# Mutational analysis of a minibinder against nucleoside 2-deoxyribosyltransferase

The target was nucleoside 2-deoxyribosyltransferase from Chitinophagaceae.

Target sequence: MQQRAYLAISFSLRTSLDPVVKTLEQVLANHGIELFVFVDHYRFSPDQEKEMMHQAFLEIDRCRLLIAECTEKAIGVGIEAGYALGRGKEVWYVRPQTAAHSTTLAGAAHKSIIYQHIEDLAGQIKKELHAMI

Starting minibinder sequence: MAITLEELKEEIRKLLENPSPEQAEAFREFAEEAIRSLRENIDPELGALAMYAGEVLEDSGDLDALREAVS

All structures and binding effects described here were predicted by computation, and none was measured experimentally.

(1) L38Y+E55H changed two positions in the starting design, the initial baseline. Binder Leu38, in helix 2, lay against target Leu85 and Gly86, and binder Glu55, in helix 3, against target Thr104 and Leu105. The pair was predicted to be strongly deleterious. No reliable binding mode emerged. Either aromatic ring may have been too bulky for its site, but their effects could not be separated.

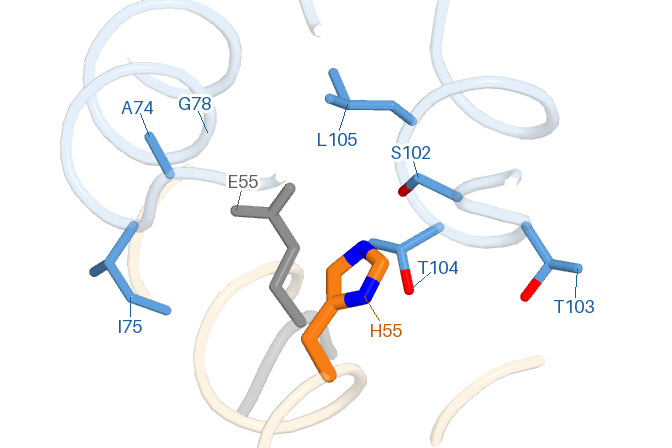
E55H overlaid on the baseline pose, with the old side chain gray, the new one orange and target residues, including Ile75, Thr104 and Leu105, blue. The close-ups each come from a single predicted structure, whose polar contacts are dashed; only those that persist from model to model count as bonds in the text.

(2) L38T+E58R altered binder Leu38 together with Glu58 in helix 3. The glutamate formed a salt bridge with target Lys73, rested against target Ser102 and Thr103, and hydrogen-bonded to the backbones and side chains of target Thr103 and Thr104. This variant was also predicted to be strongly deleterious, and its placement was uncertain. Arginine probably suited a site rich in hydrogen-bond donors poorly, although shortening Leu38 may have contributed.

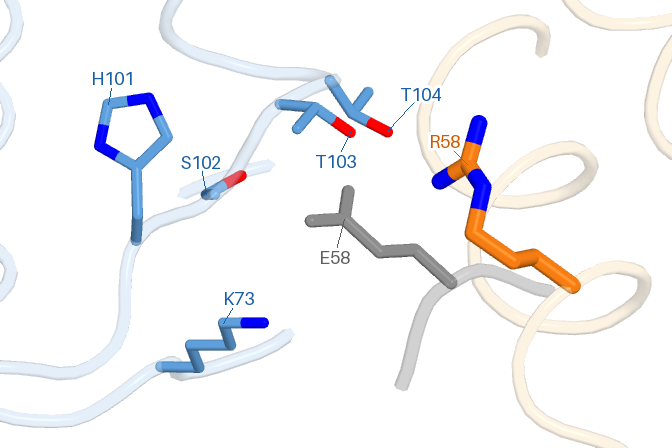
E58R overlaid on the baseline pose, beside target Lys73, Thr103 and Thr104.

(3) P44I replaced the proline at the start of binder helix 3, which nestled against target Tyr83, Gly86 and Arg87. The predicted effect was strongly deleterious, leaving no dependable model of the complex. The compact ring may have both fitted this surface and set up the helix in a way isoleucine could not.

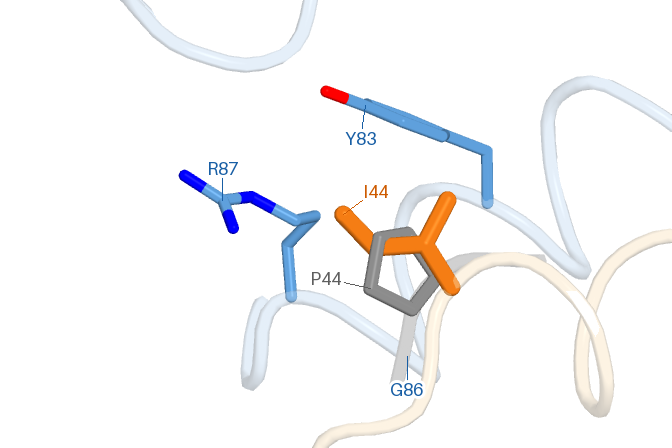
P44I with target Tyr83, Gly86 and Arg87.

(4) R39L removed an arginine in binder helix 2 that hydrogen-bonded to target His110. It was predicted to be strongly deleterious. The new contacts could not be assigned with confidence, but a branched hydrocarbon was plausibly a poor substitute for a long, charged side chain at this polar site.

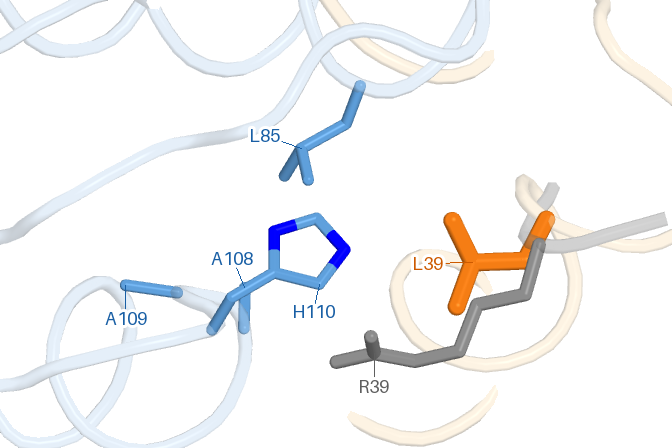
R39L near target Leu85, Ala108, Ala109 and His110.

(5) I42P fell in the loop between binder helices 2 and 3, where the isoleucine only grazed target Gly86 and Arg87. The mutation was predicted to be beneficial and entered the baseline. The proline made only slight contact with target Gly86, while binder Ala48 gained packing against target Tyr83. Proline may therefore have acted indirectly, stiffening the loop and helping to seat helix 3.

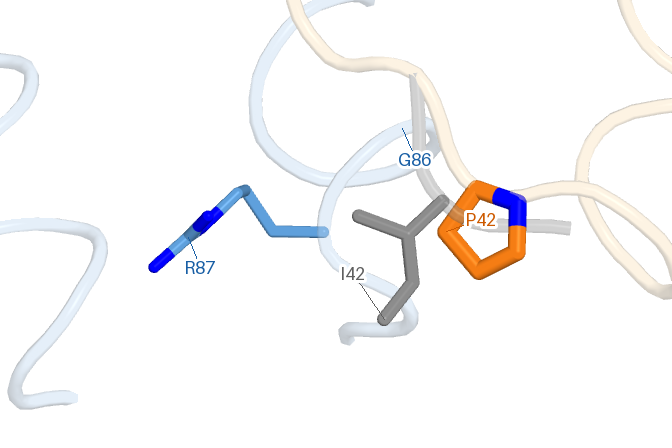
I42P beside target Gly86 and Arg87.

(6) E58F put an aromatic ring in place of the binder carboxylate that engaged target Lys73, Thr103 and Thr104. The prediction was strongly deleterious, with no well-defined pose. Phenylalanine could supply neither the salt bridge nor the side-chain hydrogen bonds, so this single mutation suggested that the polar network anchored the binder.

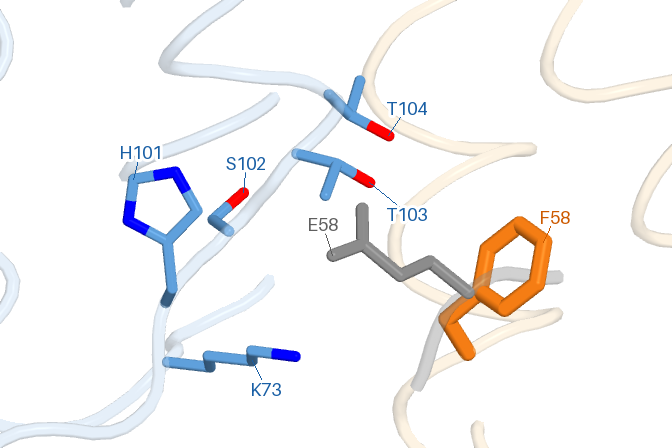
E58F with target Lys73 and His101 through Thr104.

(7) R28M+E55Q changed binder Arg28, a helix 2 residue without persistent target contact, and binder Glu55, which leaned on target Thr104 and Leu105. The combination was predicted to be neutral and was not retained. The methionine brushed target Thr104, and the glutamine packed against that threonine alone. A negative charge at binder position 55 appeared dispensable.

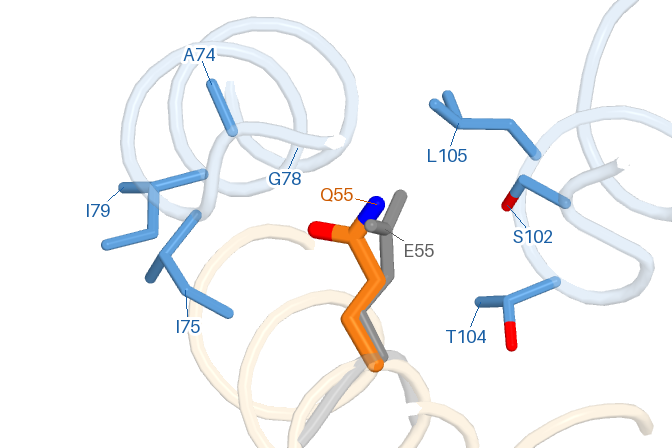
E55Q among target residues including Ile75, Thr104 and Leu105.

(8) R39K exchanged one basic residue for another at binder Arg39, which in this baseline only skimmed target His110. The exchange was predicted to be neutral, and arginine stayed. Lysine made no lasting target contact. Set against R39L, albeit on an earlier baseline, this suggested that charge or polarity mattered more here than a particular hydrogen bond.

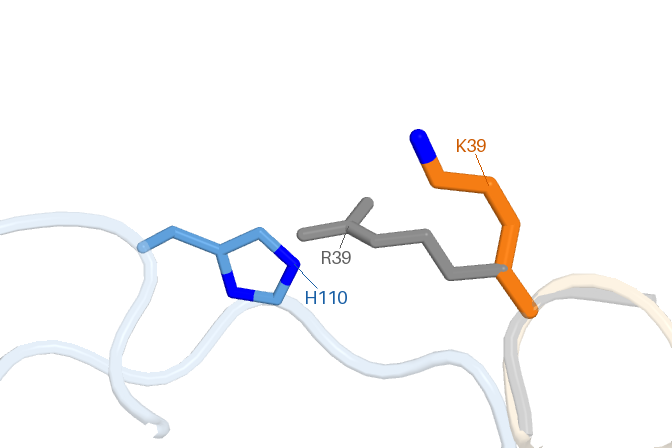
R39K near target His110.

(9) L38T+G47S altered binder Leu38, which covered target Leu85 and Gly86, and Gly47 in binder helix 3, which lightly touched target Gly82 and Tyr83. Predicted to be deleterious, the variant was set aside. The threonine kept only the Gly86 contact, while the serine packed against target Gly82 and hydrogen-bonded to the backbones of both target glycines. Binder Arg28 gained contact with target Thr103, but binder Met51 lost target Ala108, and target Thr104 lost its packing with binder Glu55 and a hydrogen bond with binder Glu58. Either mutation may have shifted the binder at the expense of established interactions.

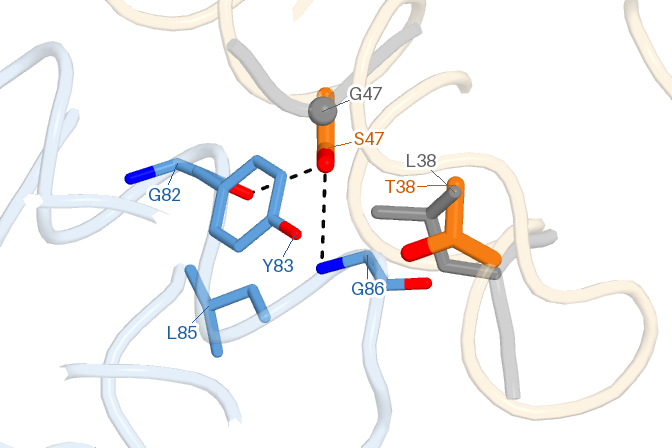
L38T+G47S with target Gly82, Tyr83, Leu85 and Gly86.

(10) M51V+A65V replaced Met51 in binder helix 3, which spanned target Gly82, Thr104, Leu105 and Ala108, and Ala65 in binder helix 4, which had no regular target contact. The predicted outcome was neutral, leaving the baseline unchanged. Binder Val51 sat against target Gly78, Gly82 and Leu105, and binder Val65 stayed clear of the target. A smaller hydrophobic residue seemed adequate for this patch.

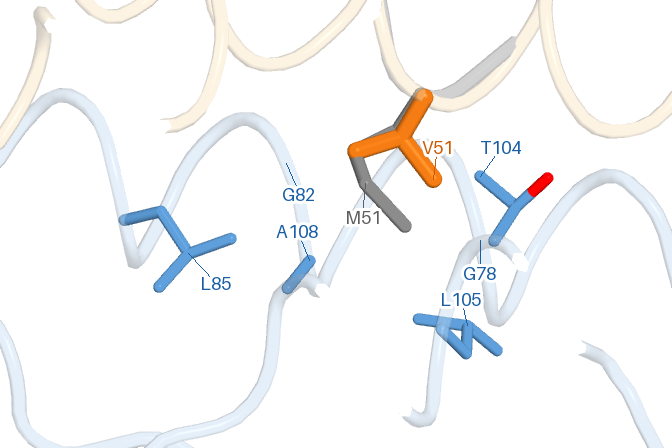
M51V facing target residues including Gly78, Gly82, Leu105 and Ala108.

(11) D43S+A48M changed binder loop residue Asp43, whose backbone hydrogen-bonded to that of target Gly86, and Ala48 in binder helix 3, which touched target Tyr83. Together they were predicted to be neutral, and neither was kept. Serine preserved the hydrogen bond, as expected of a main-chain interaction. Methionine reached target Phe57, Ile79 and Tyr83, and the contacts did not explain why this broader packing brought no net gain.

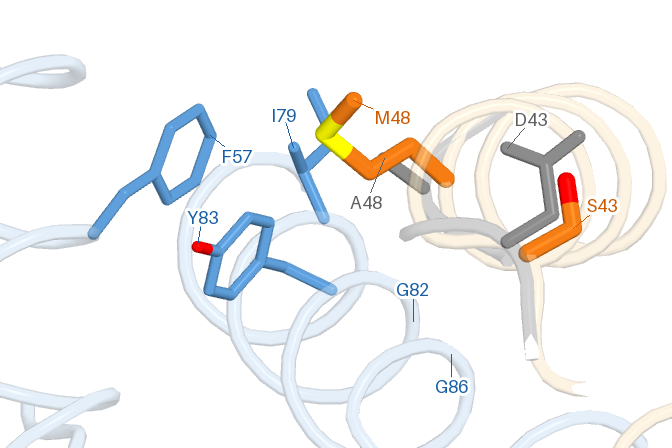
D43S+A48M with target Phe57, Ile79, Gly82, Tyr83 and Gly86.

(12) R39T+E58N shortened binder Arg39, in marginal contact with target His110, and binder Glu58, the partner of target Lys73 and Ser102 through Thr104. A strongly deleterious effect was predicted. The threonine had no stable target contact, and the asparagine kept only a hydrogen bond to target Thr104. The shorter, uncharged amide probably could not sustain the network, though R39T may have added to the loss.

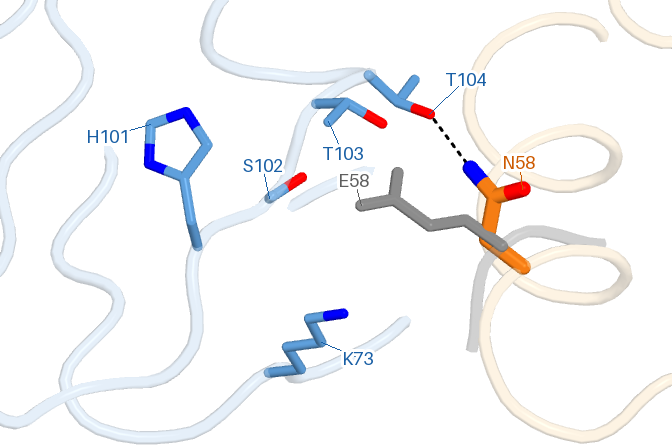
E58N beside target Lys73 and His101 through Thr104.

(13) Y52F removed the hydroxyl from a tyrosine in binder helix 3 that lay across target Ile75 and Ile79. This was predicted to be neutral and was not adopted. Phenylalanine met the same isoleucines, implying that the ring provided the useful contact.

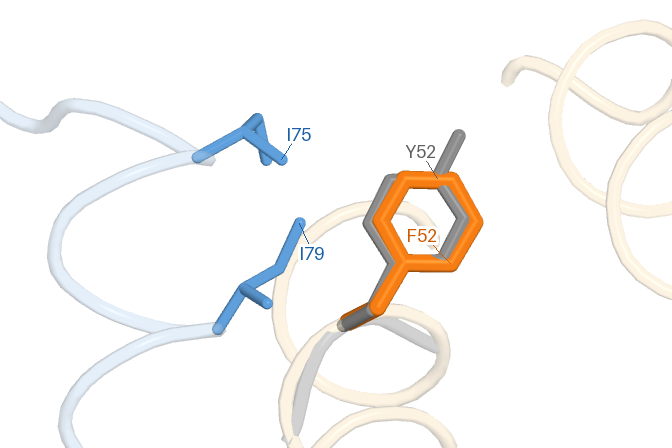
Y52F against target Ile75 and Ile79.

(14) R39N+P44M replaced binder Arg39, at the fringe of target His110, and binder Pro44, seated on target Tyr83, Gly86 and Arg87. The variant was predicted to be strongly deleterious and could not be placed reliably. As with P44I, a need for proline was plausible, but the simultaneous loss of the arginine prevented a firm attribution.

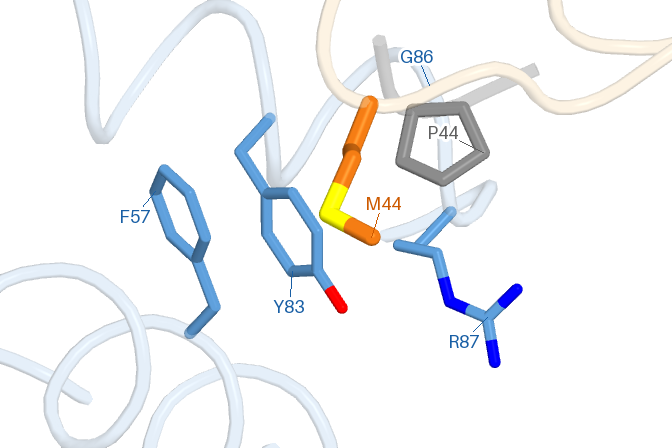
P44M near target Phe57, Tyr83, Gly86 and Arg87.

(15) G54P substituted a glycine within binder helix 3 whose backbone hydrogen-bonded to target Thr104. The mutation was predicted to be deleterious, so glycine remained. Proline made no consistent target contact, and binder Ala48, Met51 and Glu55 lost their packing with target Tyr83, Ala108 and Thr104, respectively. A new hydrogen bond from binder Glu32 to target Thr104 and a salt bridge from binder Glu55 to target Lys73 did not compensate. Proline likely distorted the helix or obstructed its close approach.

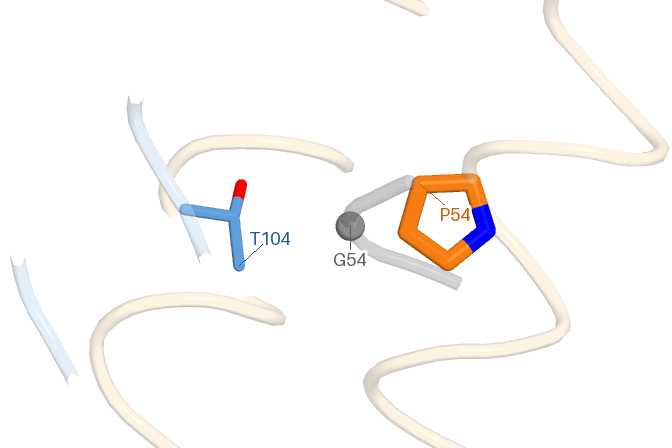
G54P beside target Thr104.

(16) A48V+E55Q combined mutations in binder helix 3, where the alanine touched target Tyr83 and the glutamate touched target Thr104 and Leu105. The pair was predicted to be beneficial, and both joined I42P in the baseline. Valine bridged target Ile79 and Tyr83, while glutamine packed against target Ile75 and Thr104. Better coverage of the two isoleucines was a likely reason. E55Q had been neutral alongside R28M, hinting at a role for valine, but neither mutation was tested alone.

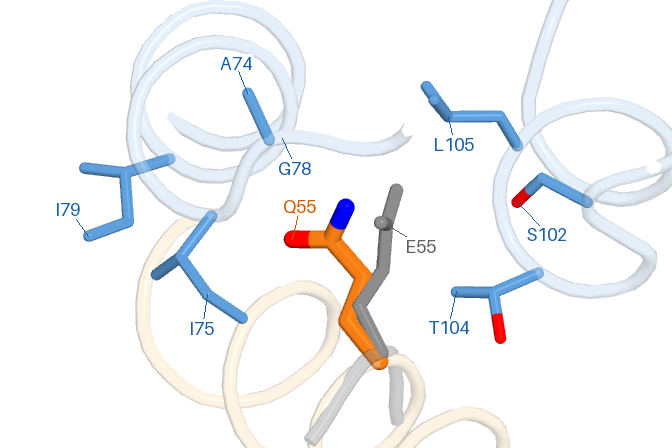
E55Q with target residues including Ile75, Ile79 and Thr104.

(17) R39K+L63V altered binder Arg39, now in glancing contact with target Ala108, Ala109 and His110, and Leu63 in binder helix 4, which had no sustained target contact. The prediction was neutral, and the baseline stood. Lysine just reached target His110 and valine remained off the interface, again suggesting that either basic residue could serve at binder position 39.

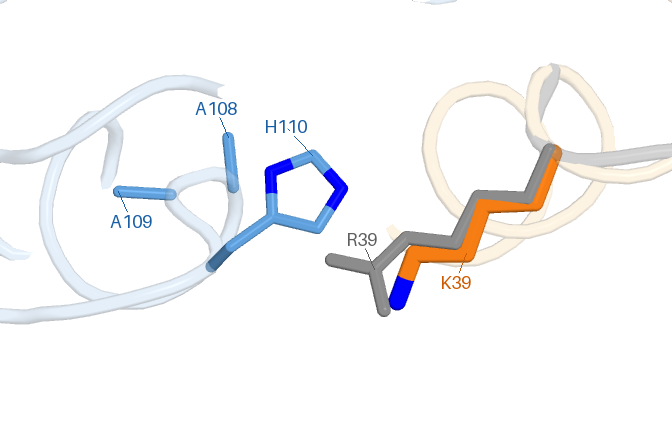
R39K near target Ala108, Ala109 and His110.

(18) M51V alone shortened the binder methionine, which now contacted target Gly78, Gly82, Thr104, Leu105 and Ala108. It was predicted to be neutral and was not carried forward. Valine retained only the two glycine contacts. Covering the shallow surface left by these glycines may have mattered more than methionine's longer reach.

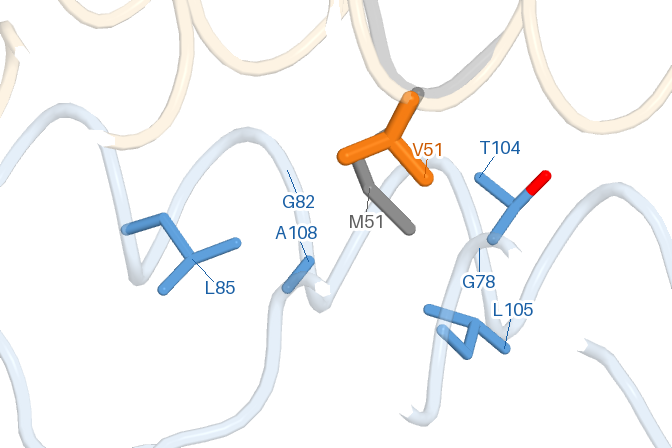
M51V among target residues including Gly78, Gly82, Thr104 and Leu105.

The best design carried I42P+A48V+E55Q, a combination predicted to be strongly beneficial relative to the start. Its confidently modelled interface also included a salt bridge between binder Asp59 and target Lys73.

Final sequence: MAITLEELKEEIRKLLENPSPEQAEAFREFAEEAIRSLRENPDPELGVLAMYAGQVLEDSGDLDALREAVS

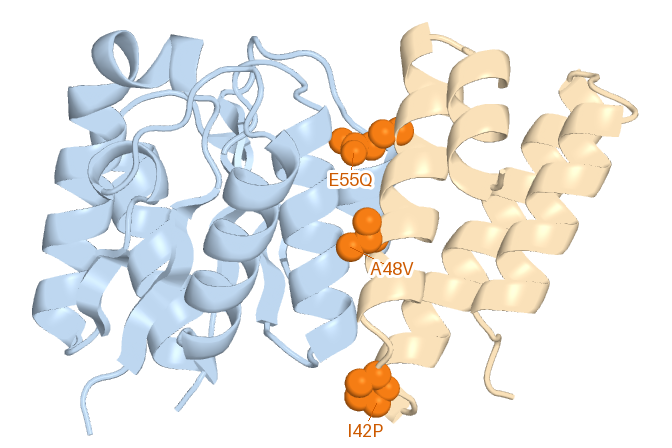
The final complex, with the target pale blue, the binder pale orange and side chains that differ from the start shown as orange spheres.

Overall, the predictions favored a binder with an acidic anchor and a closely fitting, largely hydrophobic helix face. The anchor was binder Glu58, engaging target Lys73, Thr103 and Thr104. Along binder helix 3, the preferred set was valine at 48, methionine or valine at 51, tyrosine or phenylalanine at 52, glycine at 54 and glutamine at 55. Around target Gly86, the predictions favored binder Pro42 and Pro44, a backbone hydrogen bond from binder position 43 and, less certainly, binder Leu38, which was never mutated alone. Binder position 39 accepted arginine or lysine. The predictions argued against replacing binder Glu58 or Pro44, placing leucine at 39, or introducing proline at 54.